A histidine, set beside an arginine in a helix near the end of the chain, marks the site considered here on a LysR-family transcriptional regulator from Pseudomonadota. The binder is a 66-residue miniprotein. All structures are models, and every gain, loss or retention of binding is assessed by computation rather than measured.

Target sequence: MNWEDLRFLLAIRSSGTISGAARELAVDQATVSRRLQALEAALGVRLVDRLPKEARFTKVGADIVERVLEMQSKAFEIERVLKSSRNDKQREIAVSAPPVLARHLLAPHLQDLSKRLGAPKITILSEPHLASLARMEADLALRLTRGTDDGEIVKKVGRMNFAMYAHTSYPKIDHPAEWEFIGYTRRQPDFEHKRWLYKTIANRRVVCEVTDLSNQYEAACSGIGVAGLPRFIGDGDSRLLRLTTEQTMLELGIWLALHPDRRKDVLVRHTMNAIVEVLHLKSLTD

Starting binder: DDDDDDLEERLERLIRLKARFFAKHPEMLDSFRRYERVMFGDEDIDIEDIIDILILYFEELVRLYR

Backbone model:
């Protein structure tokens, strides 16, 4: 049995198709099929049923893939140990953050963060899906929820308050019953900001739908309507006026998370301090 | 006990590193106190590990901020 062929099982598991596995592994589909067939031949069992538009594991295949996932988890444990022991030599740090914090908190302060950390390679991840700390996709995660992953060390490091804003010249600014709002799309989950926003909107018009909060901020700055924005962003922009509403102001906690195996990692700890300092400078700490 | 002496020696090392660093960089004391709150909040971490983490932390600061 070639142990490297087990990577192909994991890619098929994660993607659900032979073509998806090929994309993930940066090889052609014929290579995926050949390596899977070689593994099945070496093991003497069929692992995957190739169906139209999907690759489905057999019962034996599913059992084996669960063991391979355990092996992968151990491989990531080894990588975490190695990275922590070599941190001073390689000096890299990756921080996952919600797009609004990545754009308005981390990116504007990158030079200061770099100085505080001794100029490591800094990566900020603000992709639609969450980076996995267990899979070493990030070293730290900055979040607007505590989360539910029992395996992480999680610290509340601040709070973020929201209010309603419109451009100072928004034509309907003095007519609250006629306010037109910048909303989210229906396909987005009902996360806490969306729920609060739509409760405040009530039966008033949503004039446009914008999926990203930072783009909702820019839309408000254009004068098209009212947005629910973090106060540190909205109060800091002279183009915007904070509006009085009947709804209670929304407050979200700001949280840092790290994997327990990284708790003694010096660069990770210094990065946490640097982020807390940026939060303090923006008056976002507790 | 040799373990107690070793821990006390590491604690004394930490105290010296901390004192020397803040004598040179008193403006960084408030930043460290904010970090300290984050570092030791919800974590279940024993005192020996805390001392070792802080030694490494201040050794890095001294290197960065000569």
């Amino acid at each position: 049995m070639n142990w490297e062929d087990l990577r192909f099982l994991l890619a098929i598991r994660s993607s659900g198709t032979i073509s998806g596995a090929a994309r993930e592994l940066a090889v052609d589909q014929a290579t995926v099929s050949r390596r899977l067939q070689a593994l099945e031949a070496a093991l003497g069992v069929r692992l995957v049923d190739r169906l139209p538009k999907e690759a489905r594991f057999t019962k034996v295949g599913a059992d084996i893939v669960e063991r391979v996932l355990e092996m992968q988890s151990k491989a990531f444990e080894i990588e975490r140990v190695l990275k922590s022991s070599r941190n001073d030599k390689q000096r890299e740090i990756a921080v996952s953050a919600p797009p609004v914090l990545a754009r308005h908190l981390l990116a504007p302060h990158l030079q200061d963060l770099s100085k505080r950390l001794g100029a490591p390679k800094i990566t900020i991840l603000s992709e639609p899906h969450l980076a996995s700390l267990a899979r070493m996709e990030a070293d730290l995660a900055l979040r607007l929820t505590r989360g539910t992953d029992d395996g992480e060390i999680v610290k509340k490091v601040g709070r973020m308050n929201f209010a309603m804003y419109a451009h100072t010249s928004y034509p309907k600014i003095d007519h609250p019953a006629e306010w037109e709002f910048i909303g989210y799309t229906r396909r987005q989950p009902d996360f806490e900001h969306k729920r609060w926003l739509y409760k405040t909107i009530a039966n008033r018009r949503v004039v446009c739908e914008v999926t990203d909060l930072s783009n909702q901020y820019e839309a408000a700055c254009s004068g098209i309507g009212v947005a629910g924005l973090p106060r540190f962003i909205g109060d800091g922009d002279s183009r915007l006026l904070r509006l009085t509403t009947e709804q209670t102001m929304l407050e979200l906690g700001i949280w840092l998370a790290l994997h327990p195996d990284r708790r003694k990692d010096v660069l990770v700890r210094h990065t946490m301090n640097a982020i807390v300092e940026v939060l303090h400078l923006k008056s976002l700490t507790d | 006990d040799d373990d107690d002496d070793d821990l006390e020696e590491r604690l004394e090392r930490l105290i010296r590193l901390k004192a020397r660093f803040f004598a040179k960089h008193p403006e960084m004391l408030d930043s460290f106190r904010r970090y300290e709150r984050v570092m030791f909040g919800d974590e279940d971490i024993d005192i020996e590990d805390i001392i070792d983490i802080l030694i490494l932390y201040f050794e890095e600061l001294v290197r960065l901020y000569r």

Below, residues numbered up to 66 belong to the binder, and all higher numbers to the target.

The first candidate carries R34M/D49V, in the second and third helices of a starting design that has no reliable bound model. The pair is expected to hurt. The candidate cannot be placed reliably either, so no contact explains the result.

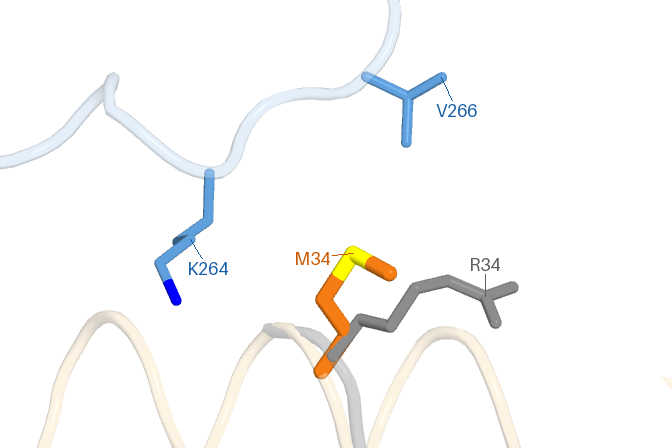
R34M near the target's Lys264 and Val266, with the old binder overlaid on the new pose (old side chain gray, new orange, target residues blue). These views use one predicted model apiece and draw its polar contacts as dashes; the text follows the consensus of the predictions, so the two can differ.

E60D/L64I, also made on the starting design, alters two third-helix residues with no established contacts. This candidate is expected to be a stronger binder and becomes the best design so far. A defined interface appears: Asp60 lies against Val266 and hydrogen-bonds to His270, despite the nearby like charge of Asp88, while Ile64 rests on Leu117 and Gly118. The shorter acid and the β-branched side chain may seat the helix better, though their contributions cannot be separated.

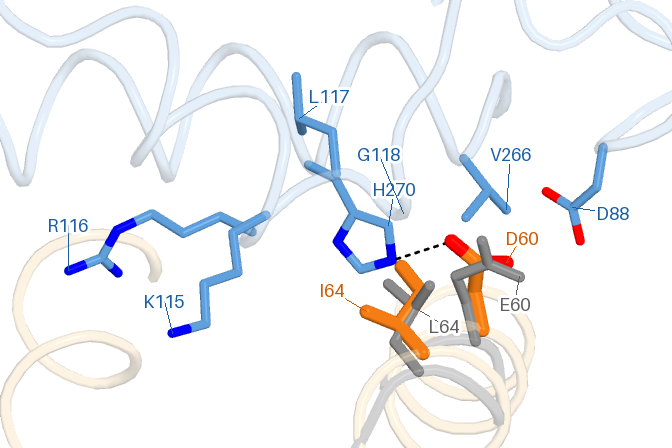
E60D/L64I with Asp88, Leu117, Gly118, Val266 and His270.

I53L/D60E changes the isoleucine lying against Lys264 and Arg269 and restores the longer acid beside His270. The pair is predicted to be harmless but no better, and is not kept. Leu53 holds the same partners, and Ile45 gains contact with Arg263. Glu60 exchanges the His270 hydrogen bond for a salt bridge with Arg91, plausibly an even trade.

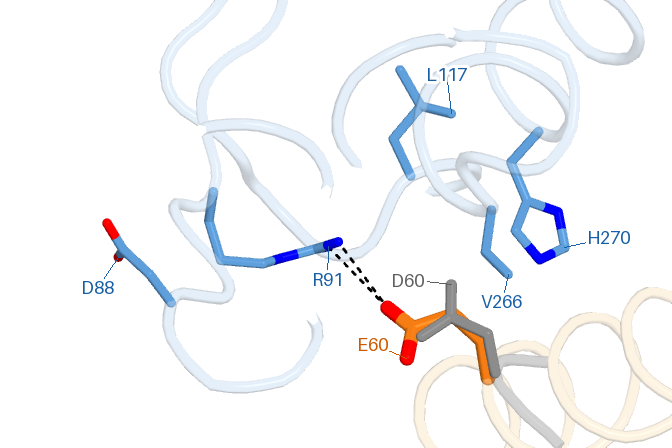
D60E with Asp88, Arg91, Val266 and His270.

Y35L/L61M/I64V replaces Tyr35, which covers Arg269, Met272 and Asn273, along with Leu61 on His270 and Ile64 on Leu117 and Gly118. A much weaker binder is expected. No dependable pose remains, perhaps because three packing surfaces change shape together.

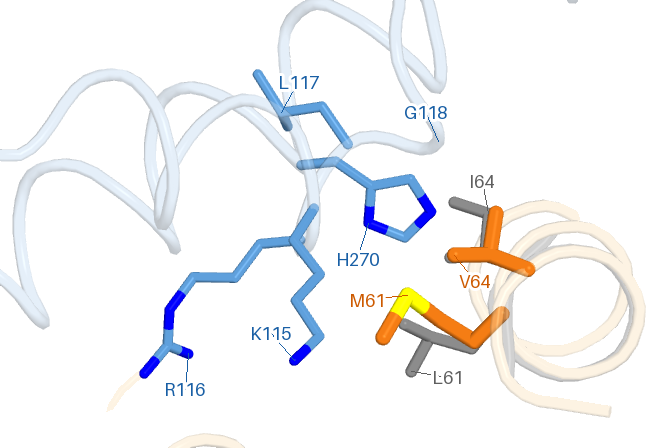
I64V and L61M, overlaid on the earlier pose, with Leu117, Gly118 and His270.

In S31A/Y35W/V38I/D60E, the mutations affect Ser31, hydrogen-bonded to Glu277, and Val38, against Val157 and Val276, as well as Tyr35 and Asp60. The set is predicted to be very harmful. The binding mode becomes uncertain. Since Glu60 is tolerated alongside Leu53, suspicion falls on the second helix, where two side chains grow.

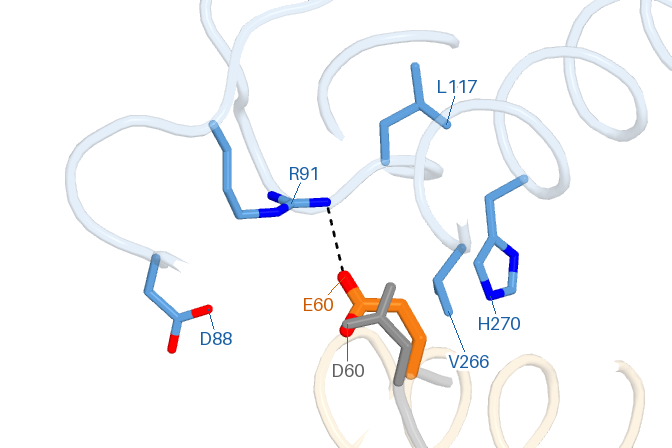
D60E with Arg91, Leu117, Val266 and His270.

F40H/I64Q exchanges Phe40, which only grazes Arg269, and Ile64, which rests on Leu117 and Gly118. It is expected to hurt badly, leaving no trustworthy complex. A polar amide probably suits the leucine surface poorly, although His40 may also contribute.

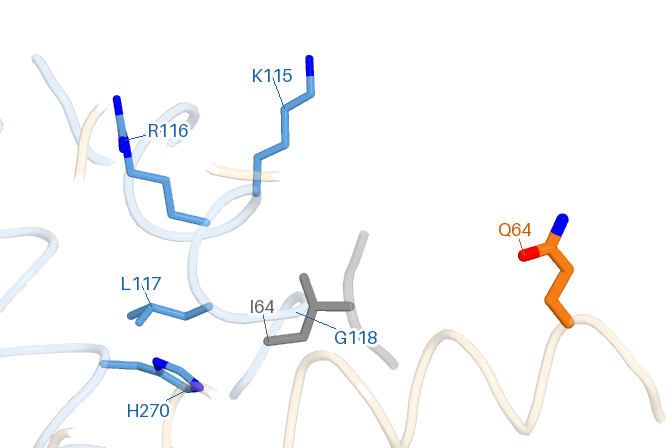
I64Q, overlaid on the earlier pose, with Leu117 and Gly118.

S31I/L56M/Y65M alters the serine bonded to Glu277, the leucine against Val266 and a tyrosine that brushes Lys115 and Arg116. This candidate is expected to be a far weaker binder. Its placement is unresolved; a branched hydrocarbon might crowd Glu277, but the methionines cannot be excluded.

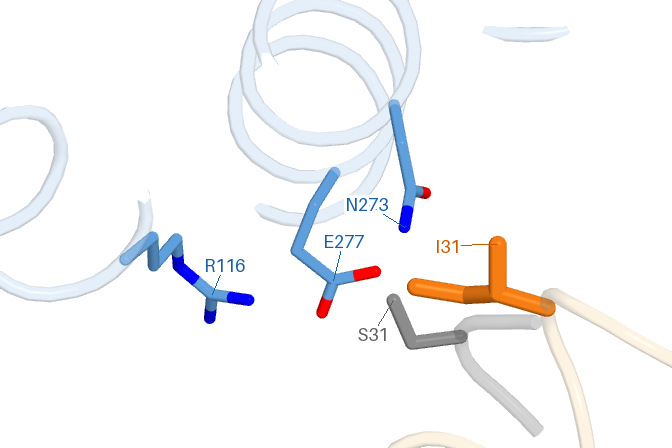
S31I, overlaid on the earlier pose, with Arg116, Asn273 and Glu277.

R34L/D52G/Y57I replaces three polar side chains. Arg34 pairs with Glu277 and hydrogen-bonds to His280, Asp52 pairs with Lys264, and Tyr57 lies across Arg269 and His270 with hydrogen bonds to His270 and Asn273. The combination is predicted to be harmful. No firm pose emerges, consistent with the removal of two salt bridges and a broad aromatic contact.

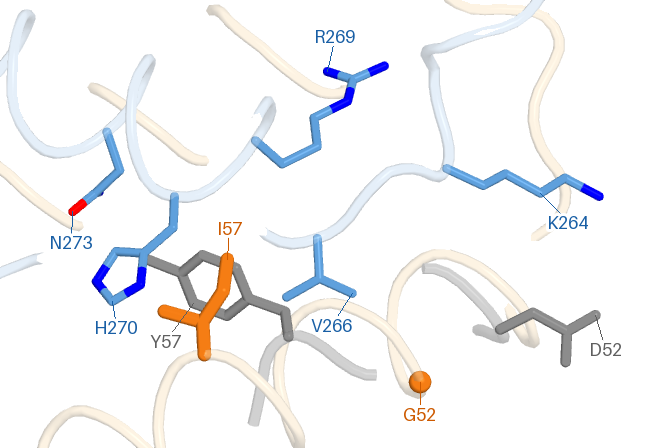
Y57I and D52G with Lys264, Arg269, His270 and Asn273.

F40H/L61F/R63K involves Phe40 at the edge of Arg269, Leu61 on His270, and Arg63, which pairs with Asp88 but sits near Arg91. A weaker binder is expected, and its orientation is uncertain. Lysine preserves the charge, so the bulk of Phe61 or the polarity of His40 may matter more.

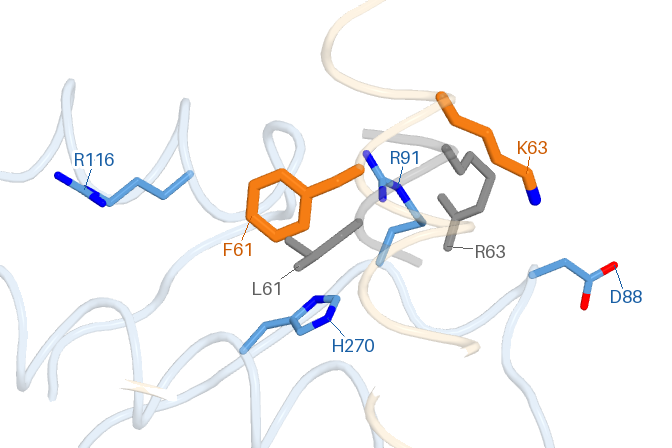
L61F and R63K with Asp88, Arg91 and His270.

R34K/D49N/Y57F/I64T modifies the partners of Glu277, Lys264, Asn273 and Leu117, respectively. These mutations are expected to hurt severely, and the model no longer settles on a pose. Each looks conservative, yet together they shorten a cation, neutralize a salt-bridging acid, remove a hydroxyl and make a nonpolar contact polar, losses that plausibly accumulate.

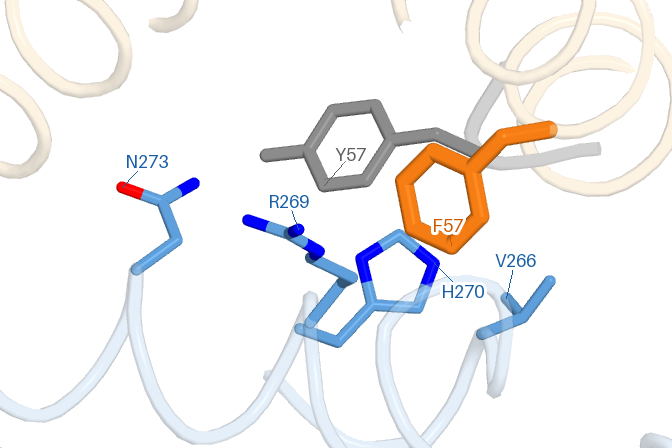
Y57F, overlaid on the earlier pose, with Arg269, His270 and Asn273.

D5E/R10K/S31A/Y35G combines two first-helix positions that lack stable target contacts with Ser31, beside Glu277, and Tyr35, over Arg269, Met272 and Asn273. It is predicted to be highly harmful. No convincing complex forms, possibly because nothing in this candidate makes up for the missing ring.

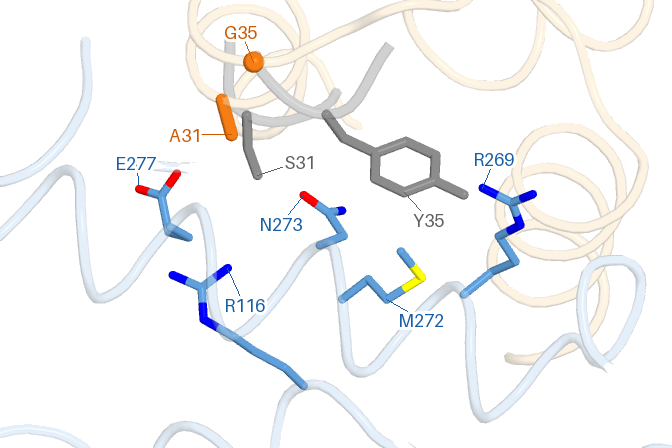
Y35G and S31A, overlaid on the earlier pose, with Arg269, Met272, Asn273 and Glu277.

Y35W/L61M changes the same tyrosine and the leucine on His270. The pair is expected to hurt. The interface is ill defined; an oversized indole or a more flexible methionine could be responsible.

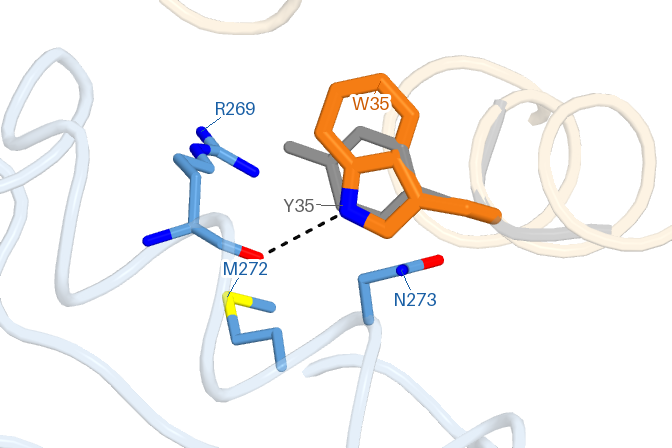
Y35W with Arg269, Met272 and Asn273.

R34Y/D60F puts aromatic rings in place of the charged residues that engage Glu277, His280 and His270. The candidate is expected to be a weaker binder. It lacks a credible pose, probably because neither ring reproduces the salt bridge or the carboxylate's hydrogen bonding.

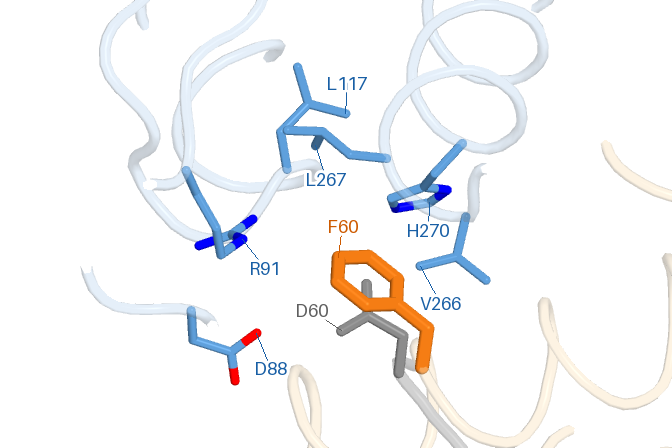
D60F with Asp88, Arg91, Val266 and His270.

S31G/F40L removes the hydroxyl bonded to Glu277 and the ring skimming Arg269. It is predicted to be harmless, though without a gain it is not retained. Gly31 makes only slight contact with Asn273 and Glu277, and Leu40 has no persistent partner. Both original contacts therefore seem dispensable.

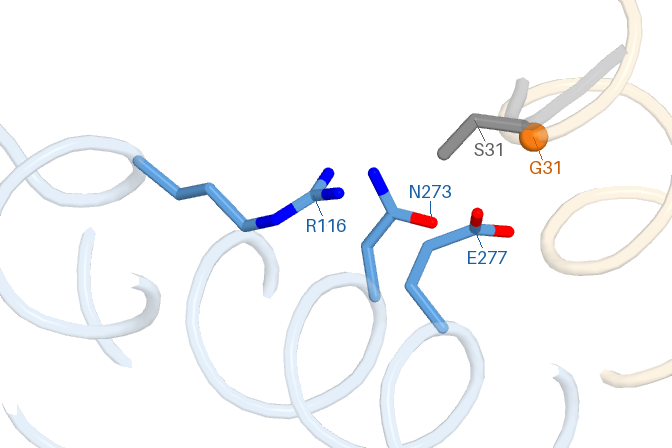
S31G with Arg116, Asn273 and Glu277.

Y35R/E43I/Y57F replaces both tyrosines flanking Arg269 and the loop residue Glu43, which lightly contacts Ile153, Lys155 and Arg269. A far weaker binder is expected, with no reliable docking. Adding a cation and removing an acid near this basic patch is probably unfavorable, as may be losing the Tyr57 hydroxyl.

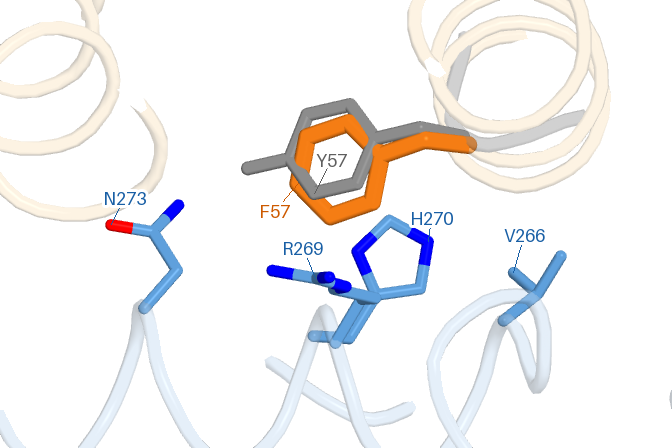
Y57F, overlaid on the earlier pose, with Val266, Arg269, His270 and Asn273.

E9R/S31A/Y35G/V38Y changes Glu9, which has no lasting target contact, Ser31 at Glu277, Tyr35 over Met272 and its neighbors, and Val38 against Val157 and Val276. The set is expected to help greatly and becomes the best design so far. Tyr38 packs against Lys156, Val157 and Val276 and makes a backbone hydrogen bond with Lys155. Ala31 rests on Glu277, Gly35 and Met39 form backbone hydrogen bonds with Asn273 and Arg269, respectively, and Glu43 settles against Ile153. Arg34 loses its hydrogen bond to His280, Met39 shifts its packing from Lys155 and Met272 to Asn273, and Arg9 stays out of contact.

S31A and Y35G also occur in the unfavorable D5E/R10K/S31A/Y35G, so their effect appears to depend on context. Small residues may let the helix approach closely while Tyr38 supplies the packing, although no candidate tests V38Y alone.

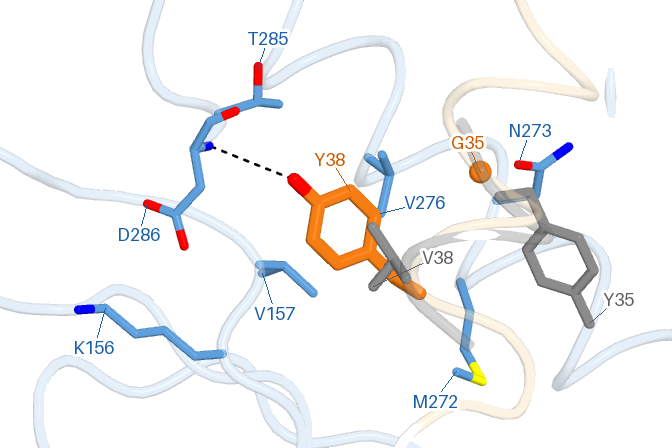
V38Y and Y35G with Lys156, Val157, Met272, Asn273 and Val276.

Built on that design, E36L/G41S/D52E alters Glu36, which just reaches Asn273, Gly41, whose backbone bonds to Lys155, and Asp52, which now lacks a stable partner. It is predicted to be helpful and is retained. Glu52 packs against Lys264 and forms a salt bridge, Ser41 keeps the backbone bond, and Leu36 has no regular contact. Packing on Asn273 passes from Met39 to Tyr57. The longer reach of glutamate is a plausible, though not isolated, source of the gain.

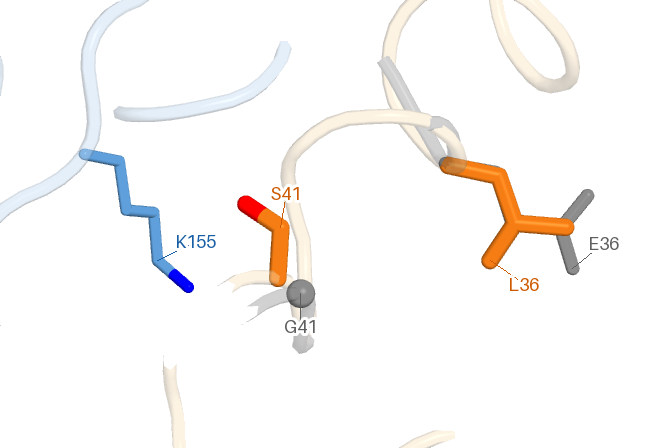
G41S and E36L with Lys155.

This last candidate is the best overall, carrying E9R/S31A/Y35G/E36L/V38Y/G41S/D52E/E60D/L64I. Its interface is modelled with confidence, and it is expected to be a much stronger binder than the starting design.

Final binder: DDDDDDLERRLERLIRLKARFFAKHPEMLDAFRRGLRYMFSDEDIDIEDIIEILILYFEDLVRIYR

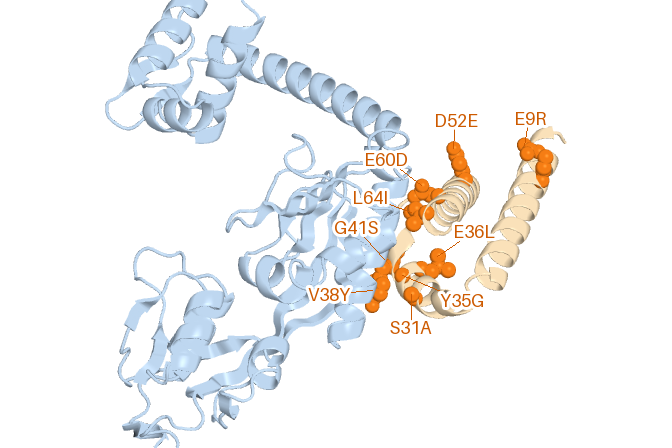
The final complex, with the target pale blue, the binder pale orange and side chains that differ from the start as orange spheres.

The predictions favor a binder that lays two helices across the site and meets its basic residues with acids. On the third helix, they favor Tyr57 across Arg269, His270 and Asn273, an acid at 60 near His270 and Arg91, and acids at 49 and 52 for Lys264. Aliphatic residues at 53, 56 and 61 complete that face, with isoleucine at 64 against Leu117 and Gly118. On the second helix, they favor Arg34 for Glu277 and small residues at 31 and 35 combined with Tyr38 against Val157 and Val276. The following loop offers backbone hydrogen bonds and Glu43 for Lys155 and Arg269.

The predictions disfavor smaller or polar residues at 64, replacing Arg34, Tyr57 or Leu61, an aromatic at 60, and changing Tyr35 without compensating packing nearby. Because every candidate carries several mutations, these preferences are better supported as combinations than as rules for single positions.